Biochemist: The target is an Asp23 family protein from Pseudonocardia.

Target sequence: MNDIDVTDMNDTDIPVPPESGSCADTTHQAAAAVAAAVRACPLVAGLHPGDRDHTRTDHPDRDPVLGVRLDAGTVVVGVVGYHPTRVEDLARAVRRAVRGLHPDADVTVCVEDMLPTGPEPQ

Starting minibinder: PRRRWNRIIFVVPDNSGPSDHGNRYKVVFEDPDGKTRERPIESRDEIEEVEKEIMAAIEAEPDPERRRLLFDMFRSLIDEVLDSLNR

Computed backbone of the complex, before any changes:
């Protein structure tokens, strides 16, 4: 008799999380992946949900993804950059990060703020 | 008045995608009450109007780094829009 019952099941006692194939779960997971990709950009200081928190992706059971909204074929990302980054360069970097996940997406970038990084040269 | 606008947001649409119809560069002005006013910059006349509003906002900003930041952000956006209009 082979050792057919040997399974690496050390973590099989984990409570079954509420798993759902619902649209909310899929959308939240997609938004979280976008947020992670955008945070990885060196030009991005952070994500920003905008005023009244309109740029976000909600979920009934999970924390919202702030700074990312998925609208039918469009991804809206709110970001904070680092001065003196040009708005165009920041938007391009964010768009490239999003398109790494969703090559056909339209990406609207809302530049909400820029952090000062030091004194300006004369 | 000092700090006439709470925030000024620069919206950069995606001009390289299949829905190039979202070619709507705009500036969104948010007042201290949270009300927003969107200003498209799709024509030279619209750019001139927004420039007046941006220069007024820069003059009202007490922090010199914030003034430079607003100027640089606006100039970067306008350069891109003007390139679009020249095509």

Structural biologist: Every structure and binding outcome here is a computed prediction, not a measurement.

Biochemist: The first mutant has binder changes N6→S and G34→E, in strands 1 and 3, with no reliable starting contacts. Should it keep, gain or lose binding?

Structural biologist: It is predicted to lose binding. Neither version docks convincingly, so contacts can't explain why.

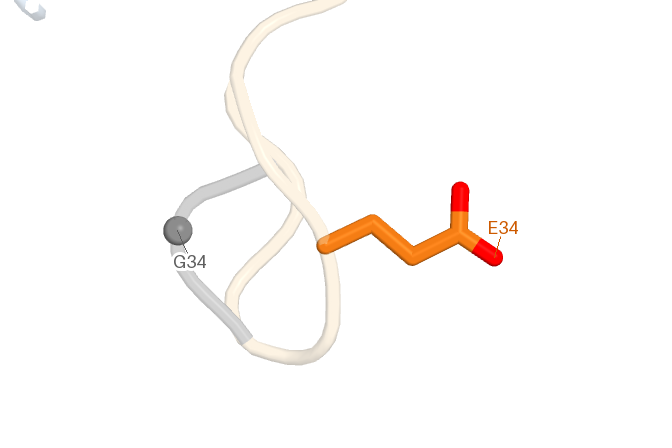
G34→E, with the old binder overlaid on the new pose and no target residue nearby; close-ups show old side chains gray, new ones orange and target residues blue. Only one of the repeated predictions is pictured each time, with dashes for its possible hydrogen bonds; a bond that most other predictions lack is treated as absent in the text.

Biochemist: Take F10→L in strand 1 and N15→K in the following loop, again without established contacts. Stronger or weaker?

Structural biologist: Stronger, as modelled, and this becomes the template. L10 packs against target V87 and pairs backbones with V111, while K15 finds no steady partner. Leucine may let the strands meet more easily, though both changes come together.

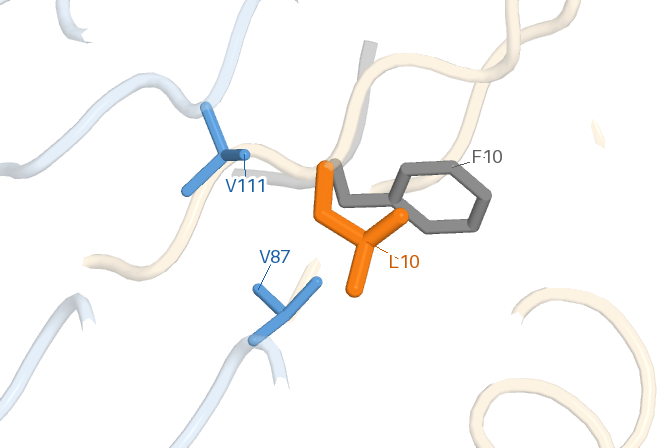
F10→L with target V87 and V111.

Biochemist: Tell me if I9→M with V28→A compromises binding. I9 rests against target E112; V28, in strand 2, grazes D51.

Structural biologist: Yes, severely, in the prediction, with no reliable pose left. Both changes remove β-branched residues, which generally stabilize strands.

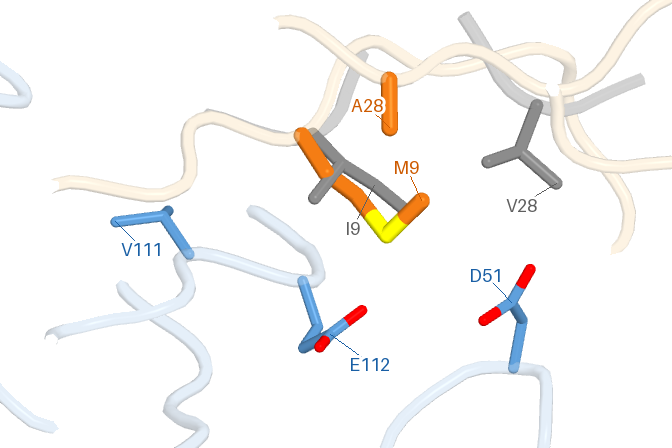
I9→M and V28→A with target D51, V111 and E112.

Biochemist: V11 packs against target C110, and D83, in helix 2, brushes R86. True or false: V11→F with D83→N weakens binding.

Structural biologist: True, predicted binding is far weaker and docking becomes uncertain. Phenylalanine may crowd the paired strands.

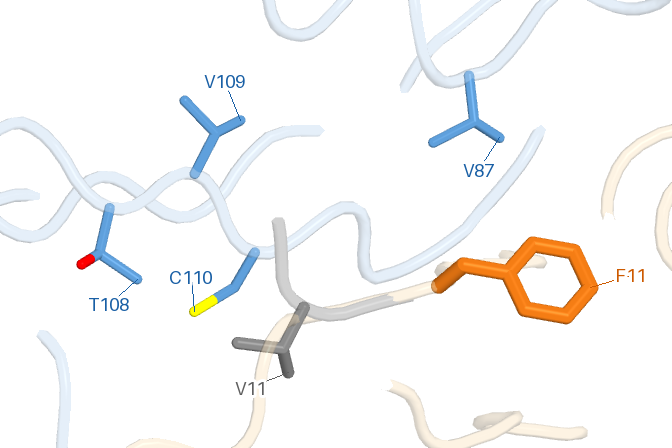
V11→F, overlaid on the template's pose, with target V87 and T108 to C110.

Biochemist: How would D14→P with E80→A change engagement? Loop residue D14 forms salt bridges with target R95 and R99 and hydrogen-bonds to V107, near acidic D106. Helical E80 contacts target R86 and V87, near acidic E88.

Structural biologist: Modelled engagement is about unchanged, so the template stays. The pose shifts: P14 loses steady contact, A80 packs against target E88, and binder N23 hydrogen-bonds to target R95. New contacts and less repulsion may offset the losses.

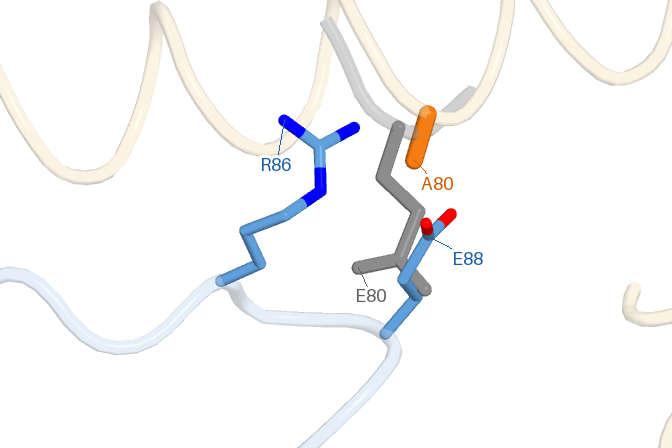
E80→A with target R86 and E88, the old binder overlaid on the new pose.

Biochemist: E38, in strand 3, lies near the like charge of target D51; R66, in helix 2, has no steady partner. Does E38→D with R66→A keep, gain or lose binding?

Structural biologist: It likely loses a great deal, along with any dependable pose. The old contacts don't explain that.

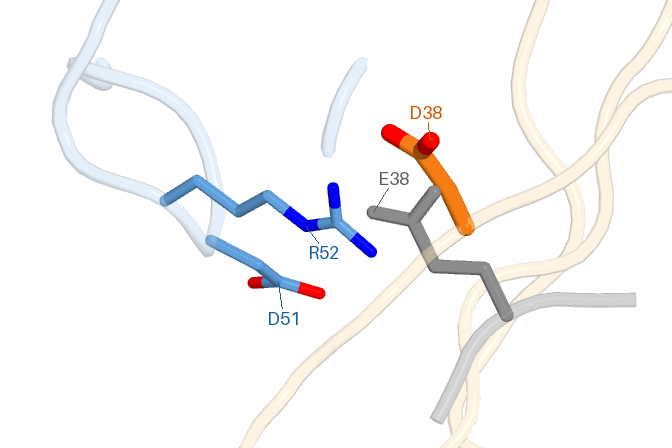
E38→D, overlaid on the template's pose, with target D51 and R52.

Biochemist: Consider L10→V with L69→G. L10 meets target V87 and V111; L69, in helix 2, packs against P116. Stronger or weaker?

Structural biologist: Weaker, by prediction, with no settled pose. Both changes remove hydrophobic surface, and glycine may loosen the helix.

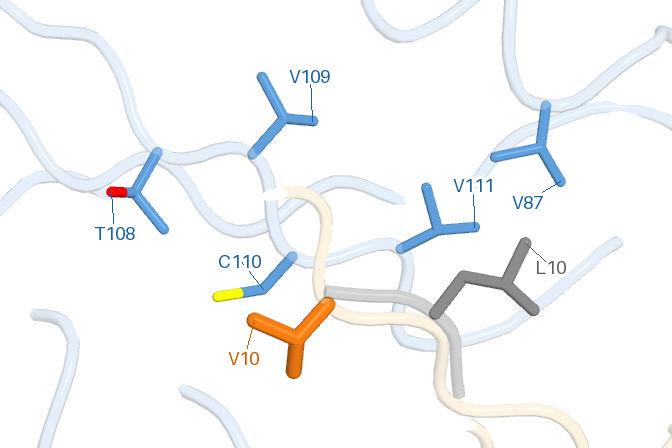
L10→V with target V87 and T108 to V111.

Biochemist: Do V12→S, D14→Q and D72→N compromise binding? V12 packs against target A91 and makes backbone hydrogen bonds with R95 and V109. D14 bridges to target R95 and R99; D72 skims H83.

Structural biologist: Yes, predicted binding drops and the placement is uncertain. Serine may be too polar beside target A91, but it isn't tested alone.

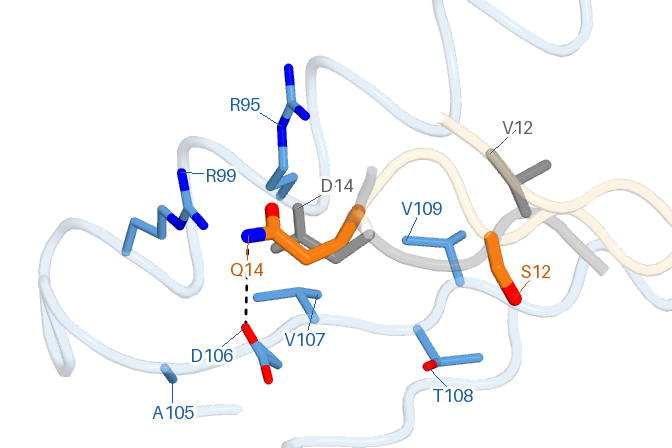
V12→S and D14→Q with target R95, R99 and A105 to V109.

Biochemist: I8 only grazes target V111, and S16 grazes R99 and D106. True or false: I8→K with S16→Q weakens binding.

Structural biologist: True, drastically, in the model, and no clear pose survives. Such light contacts explain little; lysine might disturb the binder's own core.

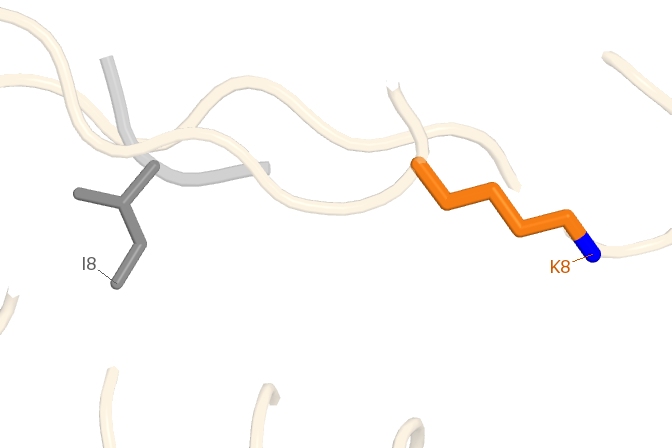
I8→K, overlaid on the template's pose, with no target residue nearby.

Biochemist: How would L10→F, G17→R and M73→R affect engagement? L10 contacts target V87 and V111, G17 brushes D106, and helical M73 packs against H83 and M114.

Structural biologist: They greatly weaken predicted engagement, leaving no trustworthy pose. Phenylalanine returns from the poorly docked start, and arginine puts charge at a packing site; either could contribute.

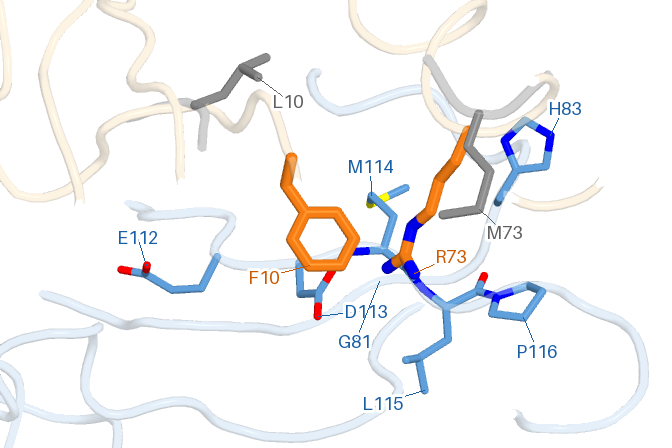
L10→F and M73→R, overlaid on the template's pose, with target H83 and E112 to P116.

Biochemist: D14 holds target R95 and R99, while helical S76 lightly touches H83. Does D14→N with S76→G keep, gain or lose binding?

Structural biologist: A large loss is expected, with no reliable docking. Asparagine lacks the charge and glycine may destabilize the helix. Since the proline mutant copes without D14, lost salt bridges may not explain everything.

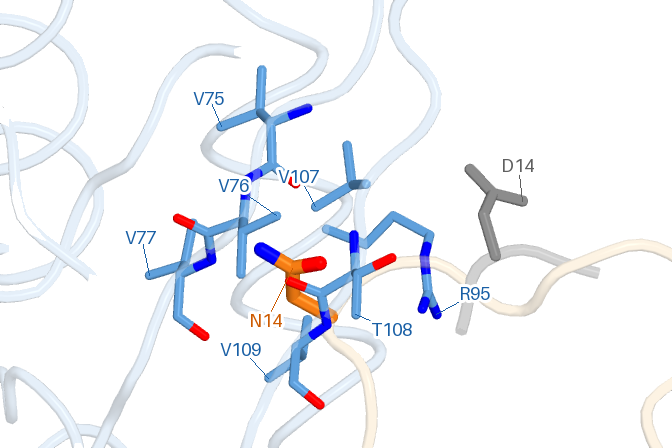
D14→N, overlaid on the template's pose, with target R95 and V107 to V109.

Biochemist: Now E38→A, near target D51, and M73→K, against target H83 and M114. Stronger or weaker?

Structural biologist: Much weaker, as computed, and the pose is doubtful. Both mutants with a charge at binder position 73 suffer, suggesting a hydrophobic preference, though neither isolates it.

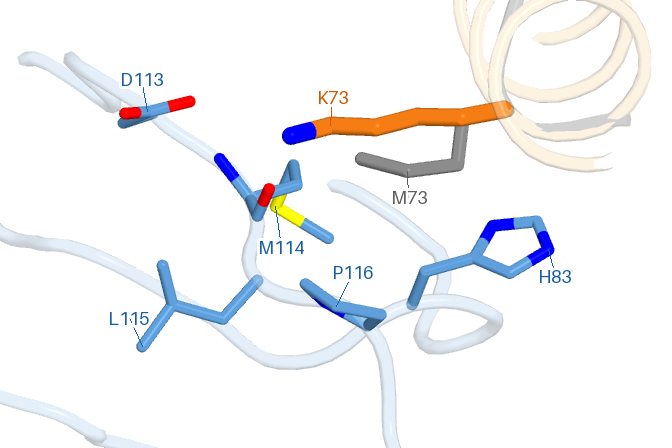
M73→K, overlaid on the template's pose, with target H83 and D113 to P116.

Biochemist: Tell me if V12→L with D79→E compromises binding. V12 contacts target A91, R95 and V109; D79, in helix 2, has no steady partner.

Structural biologist: It doesn't; predicted binding strengthens, giving a new template. In a shifted pose, L12 keeps the backbone bonds and packs against target V87, while E79 forms a salt bridge with R86. Extra reach plausibly helps both.

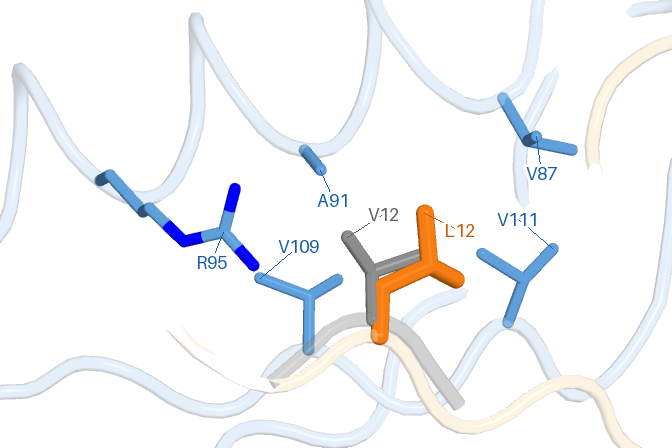
V12→L with target V87, A91, R95, V109 and V111.

Biochemist: I9 packs against target E112, R37 in strand 3 has no steady contact, and R66 now bridges to target D113. True or false: I9→V, R37→E and R66→H weaken binding.

Structural biologist: False, modelled binding is stronger, and all three carry forward. V9 still meets target E112, H66 hydrogen-bonds to D113, and E37 stays unpartnered. Binder L12, L69 and M73 gain packing, perhaps from a snugger fit, though D14 loses its bridge to target R95.

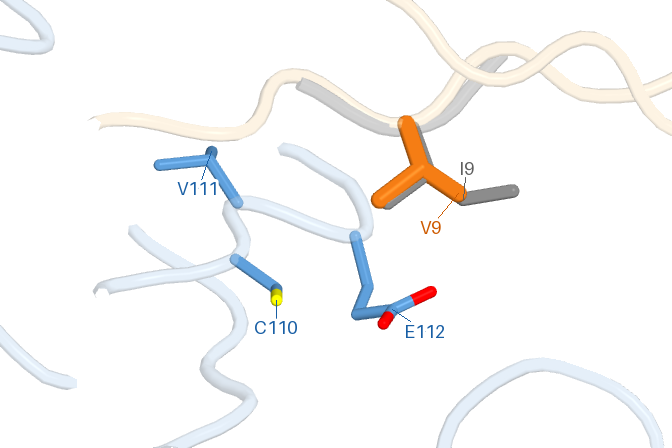
I9→V with target C110, V111 and E112.

Biochemist: How would D14→N with S76→G change this template's engagement? D14 bridges to target R99; S76 now packs against R86 and V87, hydrogen-bonding to V87's backbone.

Structural biologist: Predicted engagement again falls sharply, without a credible pose. Losing the charge, the hydroxyl or helix rigidity could each matter.

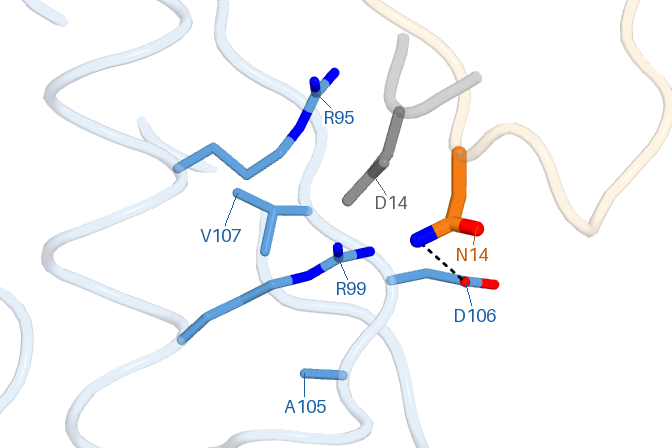
D14→N with target R95, R99 and A105 to V107.

Biochemist: L12 packs against target V87 and A91, loop residue P18 grazes D106, and S76 contacts R86 and V87. Do L12→Q, P18→H and S76→D keep, gain or lose binding?

Structural biologist: They likely lose much of it. The pose shifts: Q12 hydrogen-bonds to target R95 but loses its backbone pairing with V109, D76 turns to H83, and H18 has no steady contact. The new polar bonds seem poor substitutes for hydrophobic packing and strand pairing.

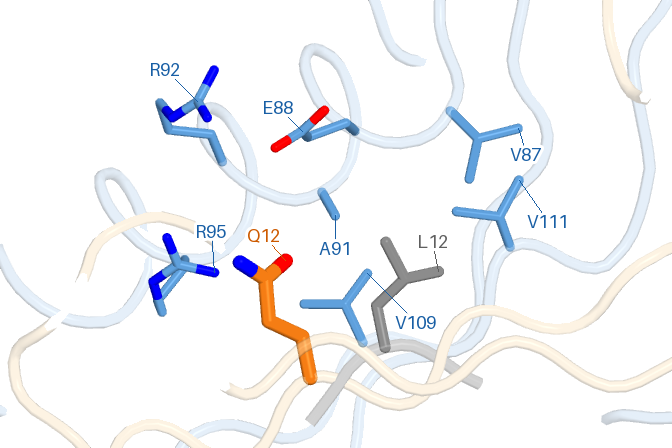
L12→Q with target V87, E88, A91, R95 and V109.

Biochemist: Take L69→I with E80→T. L69 packs against target H83, L115 and P116; E80 lies against acidic E88. Stronger or weaker?

Structural biologist: Stronger, by prediction, so this is the new template. I69 packs against target H83, M114 and P116, and T80 meets E88 without a like charge. Binder D14 also regains target R95. Better fit and less repulsion may both contribute.

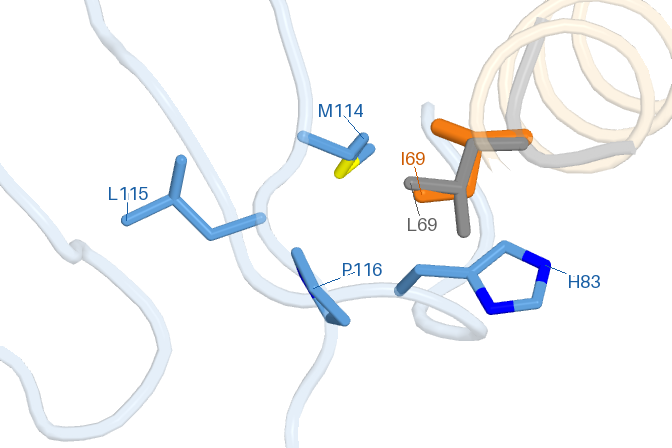
L69→I with target H83 and M114 to P116.

Biochemist: Does E30→D with I69→L compromise binding? E30, in strand 2, rests against target D51; I69 contacts H83, M114 and P116.

Structural biologist: Yes, predicted binding falls steeply. The shorter D30 loses steady contact, L69 misses target M114, and binder L12 loses its packing against target V87 and A91. Earlier templates tolerate L69, so the reversal may not be the whole cause.

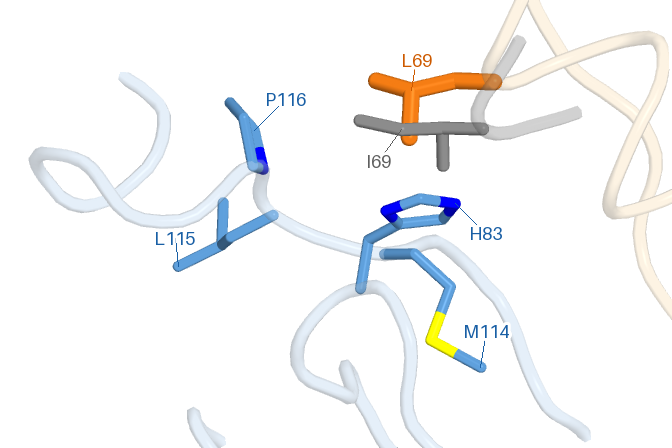
I69→L with target H83 and M114 to P116.

Biochemist: Which design is best overall?

Structural biologist: The template carrying I9→V, F10→L, V12→L, N15→K, R37→E, R66→H, L69→I, D79→E and E80→T. It has a confidently modelled interface and far better predicted binding than the start.

Final sequence: PRRRWNRIVLVLPDKSGPSDHGNRYKVVFEDPDGKTEERPIESRDEIEEVEKEIMAAIEAEPDPEHRRILFDMFRSLIETVLDSLNR

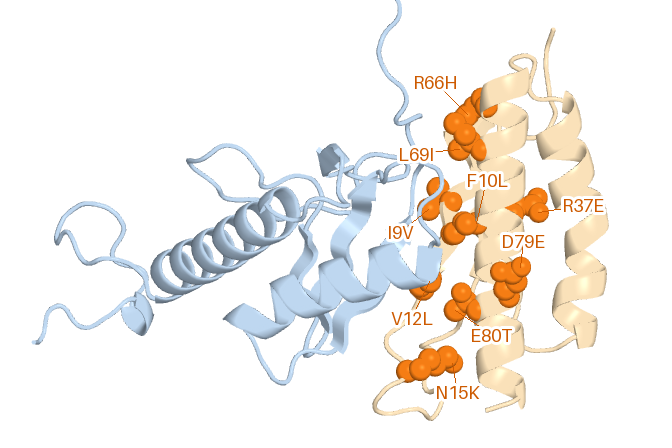
The final complex, with the target pale blue, the binder pale orange and changed side chains as orange spheres.

Biochemist: What does this target want from a binder?

Structural biologist: The predictions favor a strand that pairs with target V109 and V111, carrying valines at binder positions 9 and 11 and leucines at 10 and 12. Alongside it, they favor a helix with hydrophobic I69 and M73 against the target's H83, M114 and P116 region, and S76 and L77 against target V87.

Around the rim, the favored design pairs binder R7 with target E112, H66 with D113, E79 with R86, and D14 with R95 and R99, although a shifted pose can manage without D14. Neutral T80 faces target E88, and binder E30 reaches target D51.

The predictions disfavor aromatics at binder positions 10 and 11, polar residues at 12, positive charge at 73 and glycine in the contact helix. Because every mutant combines changes, these single-position preferences remain inferences.